The starting design is a helical minibinder of 78 residues, set against a macro domain-containing protein with its second and third helices facing the target.

Target sequence: MVTYVKGDATNPQGDGPKIIAHVCNDEGGWGAGFVLAVDKLSPRPKNFYKNEYAFYMNAGYAFMPLGVIDVVPVGGDVYVCNMVAQHRTIRSVEKPICYKSLEICLTKLAEYAVAENATVHMPRIGCGLAGGNWDVVESIINRTLTLRDVDVTVYDLP

Starting binder: GLEKEYNSIKKQVLKVLKKAKKSSGKELEDYEDEIDKLFGQAQKVLIKMVKKLKSKKKIDNVIQDHRSFTQIVNRQMR

This is the structural model for those sequences.
Amino acid sequence: MVTYVKGDATNPQGDGPKIIAHVCNDEGGWGAGFVLAVDKLSPRPKNFYKNEYAFYMNAGYAFMPLGVIDVVPVGGDVYVCNMVAQHRTIRSVEKPICYKSLEICLTKLAEYAVAENATVHMPRIGCGLAGGNWDVVESIINRTLTLRDVDVTVYDLP
Amino acid sequence: GLEKEYNSIKKQVLKVLKKAKKSSGKELEDYEDEIDKLFGQAQKVLIKMVKKLKSKKKIDNVIQDHRSFTQIVNRQMR
């Protein structure tokens, strides 16, 4: 069951490990939207993302591979999951969200969350600047996370 | 060579990780910073390895190995 609350996804509630999930582009952009709130929580998710981007570019890739996740510890029992599921940015393409890659990312996250007995916390991922439709994203969340009994909380800012 | 250098850095990461798992607070933050620095060093060695390899399959294997190791370390830090 997906739970909807008013609040800040970077201040997740509940017992046990908590994973904050958000969508990253595949071209190294990190400067607008939810990631600004992530930066206030910890520099480690951005630093990890930028290092991975630099590695792939130096290894000869045109973009970071879509469908890759990295779960980055940020202190206490809180983690940030960088999910590469957006091809480029709105500056480059009209609809950067890639639903197939998002499903791959959320499947990997579900397996991780089950293994760690973790809850998943997120903003309305894939929407807004990424151009996604929440009904589609929610259906993917249900096919991946809630199908596997992972507790998911979606946060809308007040 | 570069492979031995990379494997040496992986061993160093695992040693720091073992200490990090026994720590908390500021001590844990310091170990996490040390692990992050070691990953930076490993990535520099990997870039040199990738640039010397001629086979895309060998390049992909090296990258996949690094990704698998990184995920194991991040998972076990808590």

Binder residues Gln43, Leu46, Ile47 and Ile63 gather around the target's Phe55. Charged side chains add salt bridges: binder Asp36 to target Arg44, binder Arg67 to target Glu52 and Asp70, and binder Arg75 to target Glu116.

All structures and binding changes are computed rather than measured, and reflect how a prediction model rates each variant's interface. Replacements are always in the binder. Each variant is built from and compared with the reference, the best design so far, initially the starting one.

## Variant 1

What happens with D36E, R67H and M77Q? Asp36 pairs with target Arg44, and Met77 grazes target Arg44 and Pro73. Besides its salt bridges, Arg67 touches target Val68 and hydrogen-bonds to the Ile69 backbone.

Predicted binding is essentially unchanged, so the reference stays. Glu36 keeps the salt bridge, and Gln77 brushes target Pro73. His67 loses arginine's salt bridges but retains the Val68 and backbone contacts and hydrogen-bonds to target Asp70, which may compensate.

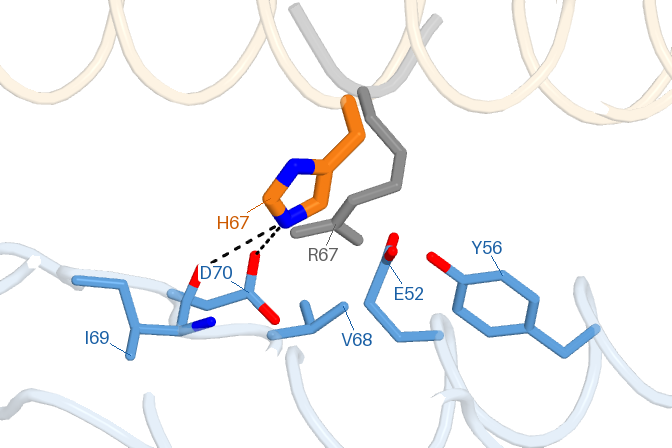
R67H near target Glu52, Tyr56, Val68, Ile69 and Asp70, with the old side chain gray, the new one orange and target residues blue. Here and below, any dashes link polar atoms that lie close in one sampled model; the text counts only contacts that most of the models share.

## Variant 2

Ile47 rests against target Phe55 and Asn58, Asp60 grazes target Tyr61, and Arg75 meets target Tyr112 and Glu116. How do I47Y, D60F and R75Q fare together?

The variant underperforms in silico, and the model cannot place it reliably. Crowding near target Phe55 or loss of the Glu116 salt bridge could be responsible, but the effects cannot be separated.

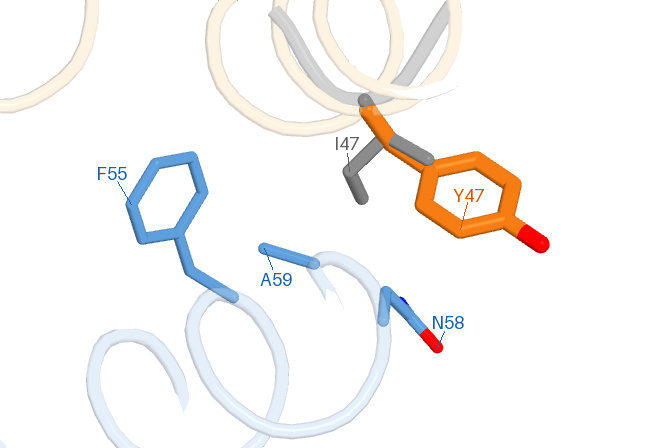
I47Y beside target Phe55, Asn58 and Ala59.

## Variant 3

What does I47E alone do at the contact with target Phe55 and Asn58?

Predicted binding is reduced, and no dependable pose emerges. A carboxylate is costly to withdraw from water, so it probably suits the aromatic ring less well than isoleucine does.

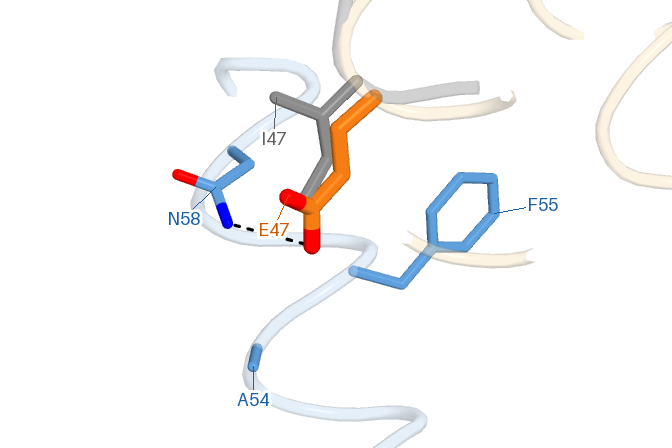
I47E beside target Ala54, Phe55 and Asn58.

## Variant 4

Ile63 lies against target Phe55, Tyr56 and Tyr61. What follows from I63E?

This replacement underperforms in silico, leaving the binder's position uncertain. The likely cause is a charge placed in an aromatic cluster that previously had a nonpolar partner.

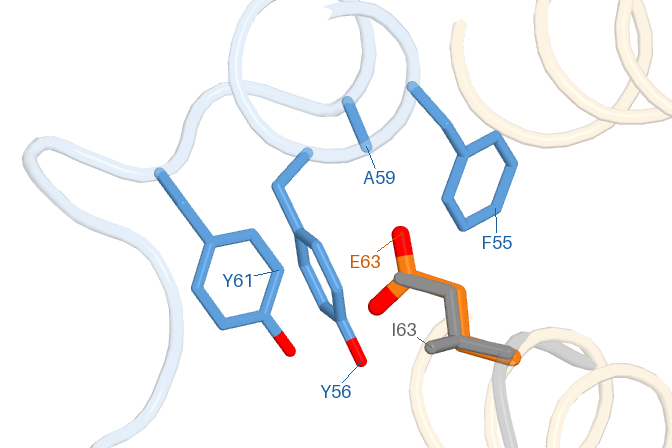
I63E laid onto the reference pose, with target Phe55, Tyr56, Ala59 and Tyr61.

## Variant 5

What if I47E comes with Q71R and N74Q? Ile47 touches target Phe55 and Asn58, Gln71 skims target Ile69 and Asp70, and Asn74 rests on target Pro73.

Predicted binding falls, and the new contacts are unresolved. I47E was unfavorable alone and could explain the result, so little can be inferred about its companions.

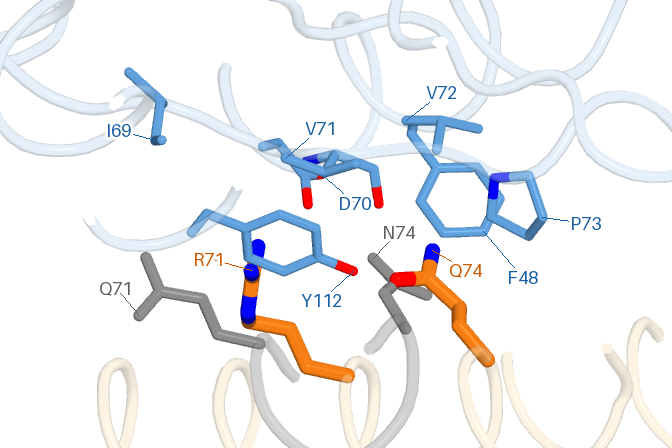
N74Q and Q71R near target Phe48, Ile69, Asp70 and Pro73.

## Variant 6

Thr70 touches target Phe48, Gln71 skims target Ile69 and Asp70, and Asn74 meets target Pro73. What comes of T70F, Q71N and N74L?

The variant performs about like the reference in silico and is not kept. Phe70 has no lasting partner and Asn71 only grazes target Asp70, but Leu74 takes up target Phe48. Binder Glu32 also pairs with target Arg44, and binder Arg78 reaches target Pro73, so gains may offset losses.

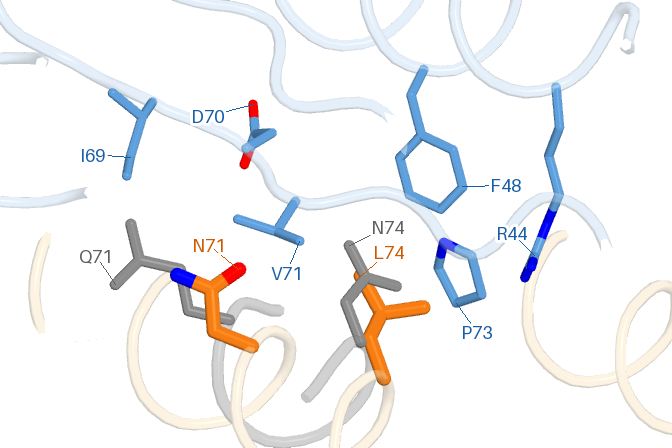
N74L and Q71N near target Arg44, Phe48, Asp70 and Pro73.

## Variant 7

How does the binder respond to I47Y, H66K and R67W? Ile47 meets target Phe55 and Asn58, His66 has no stable target contact, and Arg67 bridges target Glu52 and Asp70.

It underperforms in silico, with no trustworthy pose. Tryptophan cannot offer those acids a positive charge, which may matter, though I47Y also appeared in an earlier unfavorable combination.

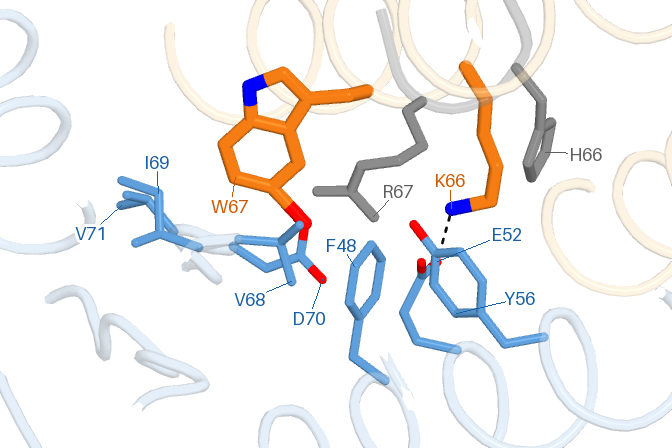
R67W and H66K near target Phe48, Glu52, Tyr56 and Asp70.

## Variant 8

What does I63Q do where isoleucine contacts target Phe55, Tyr56 and Tyr61?

Predicted binding holds about level, and the reference remains. Gln63 gives up Tyr61 but keeps the other rings and hydrogen-bonds to target Glu52. Binder Gln43 switches from Glu52 to the target's Asn51 backbone, and binder Val50 reaches Phe55. Since glutamine and glutamate are similar in shape, charge was probably the trouble with I63E.

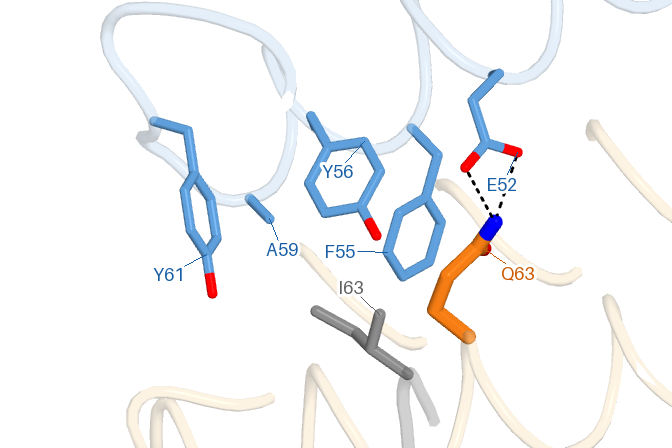
I63Q among target Glu52, Phe55, Tyr56 and Tyr61.

## Variant 9

Glu32 grazes target Arg44, His66 lacks a steady partner, and Asn74 sits on target Pro73. What is the effect of E32V, H66N and N74D?

Predicted binding is reduced, and the complex is poorly defined. Asp74 may bring an unwelcome charge to a nonpolar surface, but no replacement is isolated here.

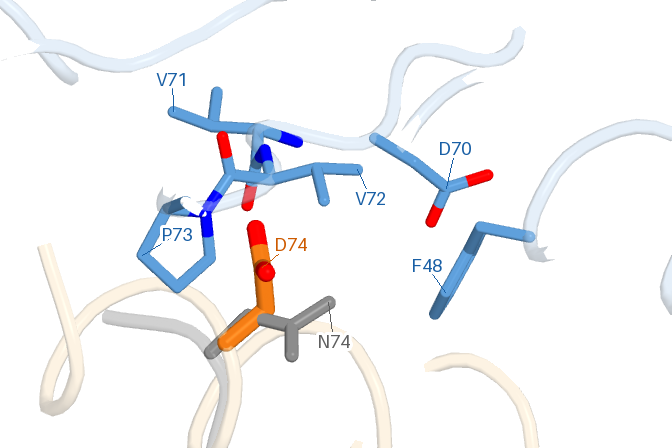
N74D laid onto the reference pose, with target Phe48, Asp70 and Pro73.

## Variant 10

Leu46 leans on target Phe55. How does L46Y compare?

Tyrosine underperforms in silico and yields no reliable arrangement. Aromatic rings can stack, but this position may lack room for the larger side chain.

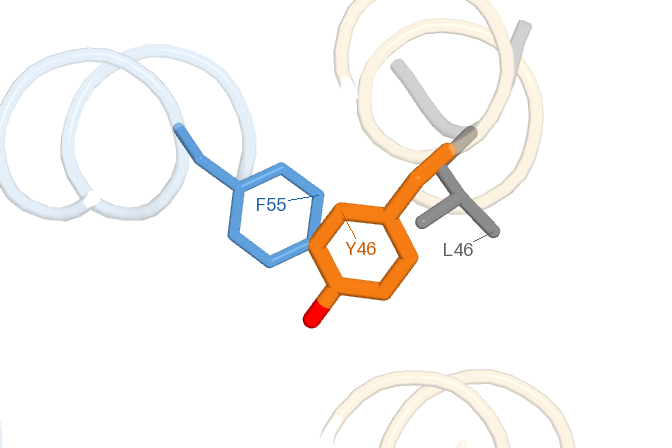
L46Y laid onto the reference pose, with target Phe55.

## Variant 11

The binder's last residue, Arg78, lies against target Tyr79. What does R78E change?

Predicted binding drops, with no settled pose. Charge reversal may cause repulsion from nearby target Asp77 and Glu116.

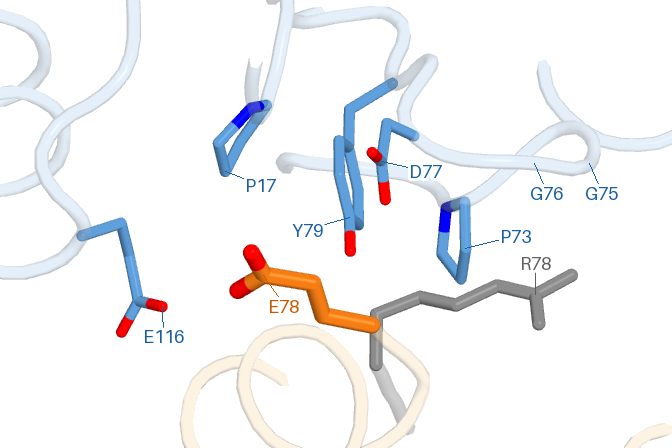
R78E near target Pro73, Asp77, Tyr79 and Glu116.

## Variant 12

What does T70F do by itself, given that Thr70 touches target Phe48?

Predicted binding is about the same, and the replacement is not retained. Phe70 makes no persistent target contact, while binder Arg78 gains target Pro73. The threonine contact therefore seems dispensable.

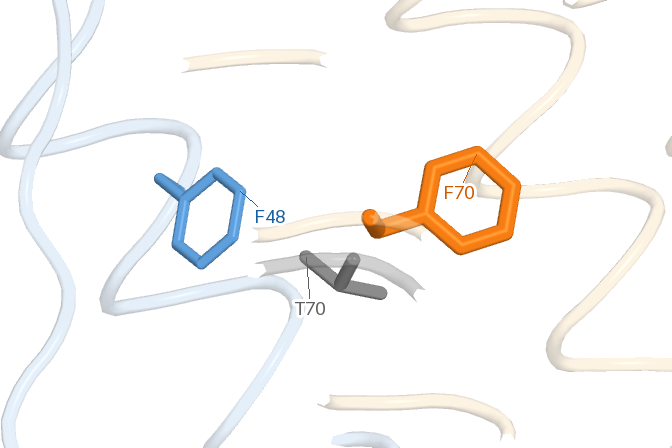
T70F with target Phe48.

## Variant 13

Gln43 hydrogen-bonds to target Glu52 and, like Leu46, touches target Phe55, while Arg67 pairs with target Glu52 and Asp70. What results from Q43D, L46P and R67Y?

The combination underperforms in silico and cannot be positioned with confidence. Each replacement is suspect: aspartate may repel Glu52, proline tends to break helices, and tyrosine removes a positive charge.

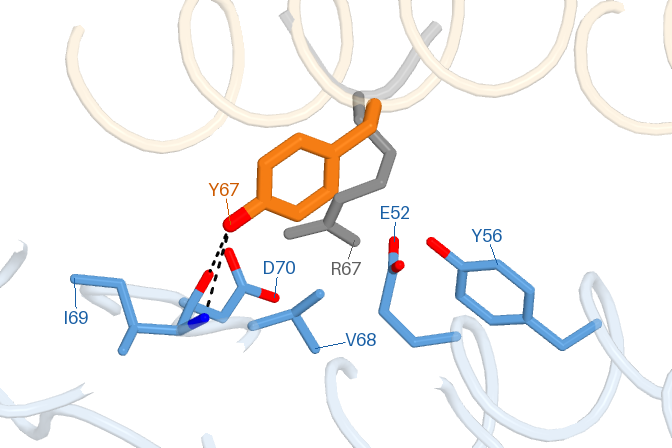
R67Y near target Glu52, Tyr56, Val68, Ile69 and Asp70.

## Variant 14

Gln71 only skims target Ile69 and Asp70. How does Q71R fare alone?

It outperforms the starting design in silico and becomes the reference. Arg71 itself holds no steady target contact, but binder Ile47 gains target Ala59 and binder His66 gains target Phe55. The benefit may be indirect, as the contacts at position 71 do not explain it.

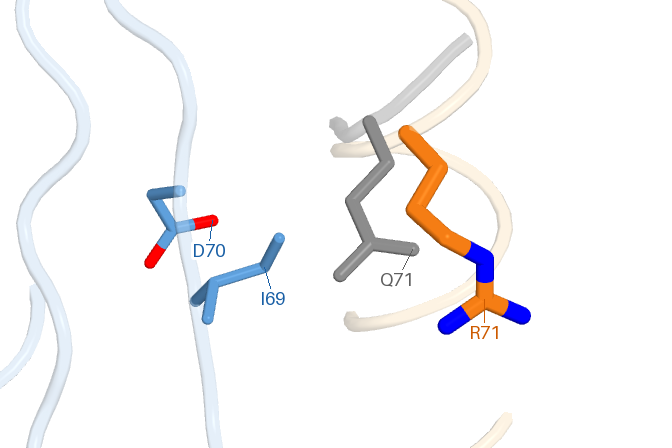
Q71R with target Ile69 and Asp70.

## Variant 15

In this reference, Leu46 touches target Phe55, Arg71 has no regular partner, and Met77 rests on target Arg44 and Pro73. What happens with L46A, R71Q and M77L?

Predicted binding is greatly improved, and this variant, with glutamine restored, becomes the reference. Ala46 still touches Phe55, Gln71 hydrogen-bonds to target Asp70 and the Ile69 backbone, and Leu77 only brushes Arg44 and Pro73.

Binder Val50 reaches Phe55, binder Lys51 bonds to target Asn58, and binder Gln43 trades target Glu52 for the Asn51 backbone. Binder Ile47 and Ile63 lose target Ala59 and Tyr61, respectively. A smaller residue at 46 may let the helix settle around Phe55, consistent with L46Y, but its share cannot be separated from the others'.

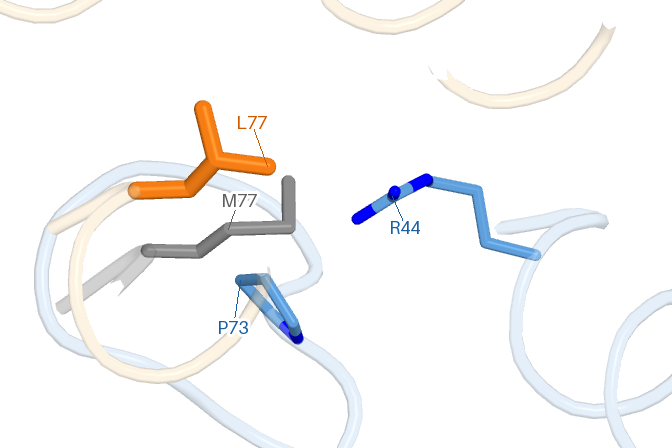
M77L with target Arg44 and Pro73.

## Variant 16

What do D60N, Q71H and R75Y do? Asp60 now hydrogen-bonds to target Tyr61, Gln71 bonds to target Ile69 and Asp70, and Arg75 lies on target Tyr112 while pairing with Glu116.

The variant underperforms by a wide margin in silico, with no credible pose. Tyrosine cannot keep the salt bridge, and the other replacements may disturb hydrogen bonds. Arg75 was also lost in variant 2, though never alone.

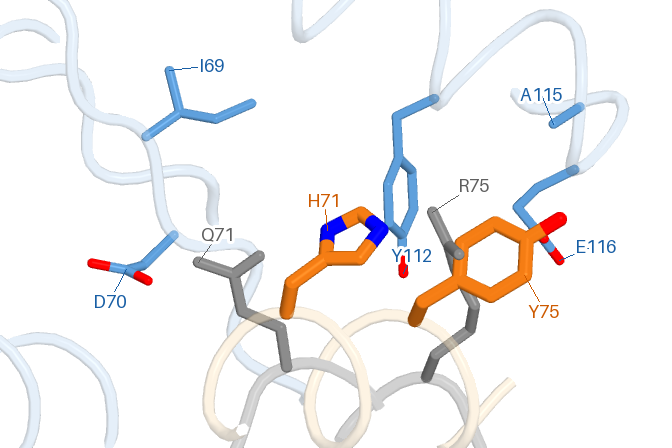
R75Y and Q71H near target Ile69, Asp70, Tyr112 and Glu116.

## Variant 17

Glu32 makes only glancing contact with target Arg44. What is the effect of E32T?

Predicted binding is improved, and the replacement is kept. Thr32 sits against Arg44, suggesting that a compact side chain fits here better than a flexible acid, despite the lost negative charge.

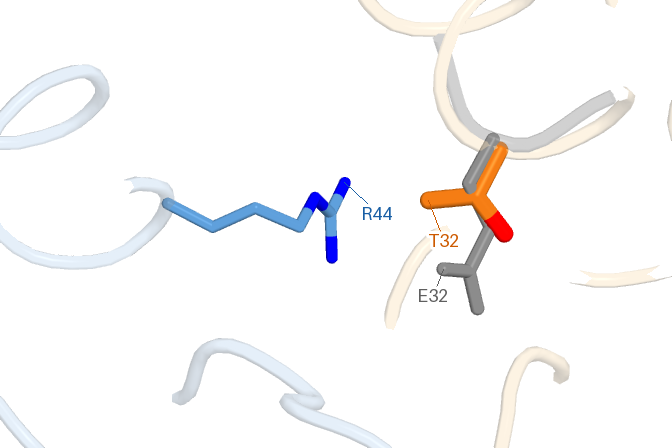
E32T with target Arg44.

## The resulting design

Variant 17 is the best overall and far outperforms the starting design in silico, with a confidently modelled interface. It carries E32T, L46A and M77L.

Final binder: GLEKEYNSIKKQVLKVLKKAKKSSGKELEDYTDEIDKLFGQAQKVAIKMVKKLKSKKKIDNVIQDHRSFTQIVNRQLR

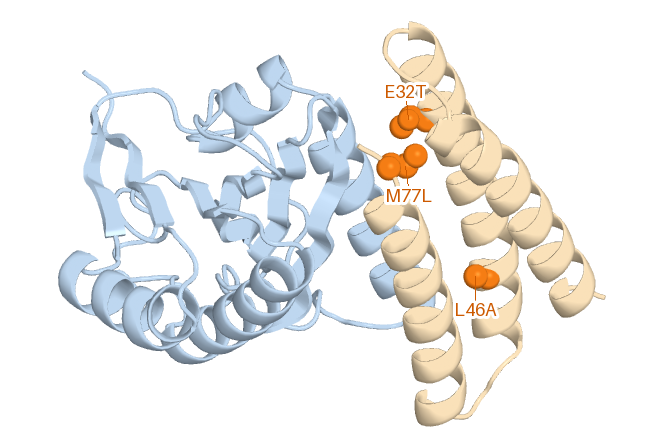
The final complex, with the target pale blue, the binder pale orange and side chains that differ from the start as orange spheres.

The predictions favor a mostly nonpolar surround for target Phe55, supplied by binder Gln43, Ala46, Ile47, Val50, Ile63 and His66. Position 46 appears best kept small and 47 aliphatic, while 63 also accepts neutral glutamine. Near target Arg44, they favor threonine at binder position 32 and accept either acid at 36.

The best design also pairs binder Arg67 with target Glu52 and Asp70, binder Arg75 with target Glu116, and binder Arg78 with target Asp77, although histidine at 67 is tolerated in one combination. Binder Asp60 and Gln71 add hydrogen bonds to target Tyr61 and Asp70, respectively. The predictions argue against glutamate at binder positions 47, 63 and 78 and a bulky ring at 46, and less directly against aromatic replacements for Arg67 and Arg75.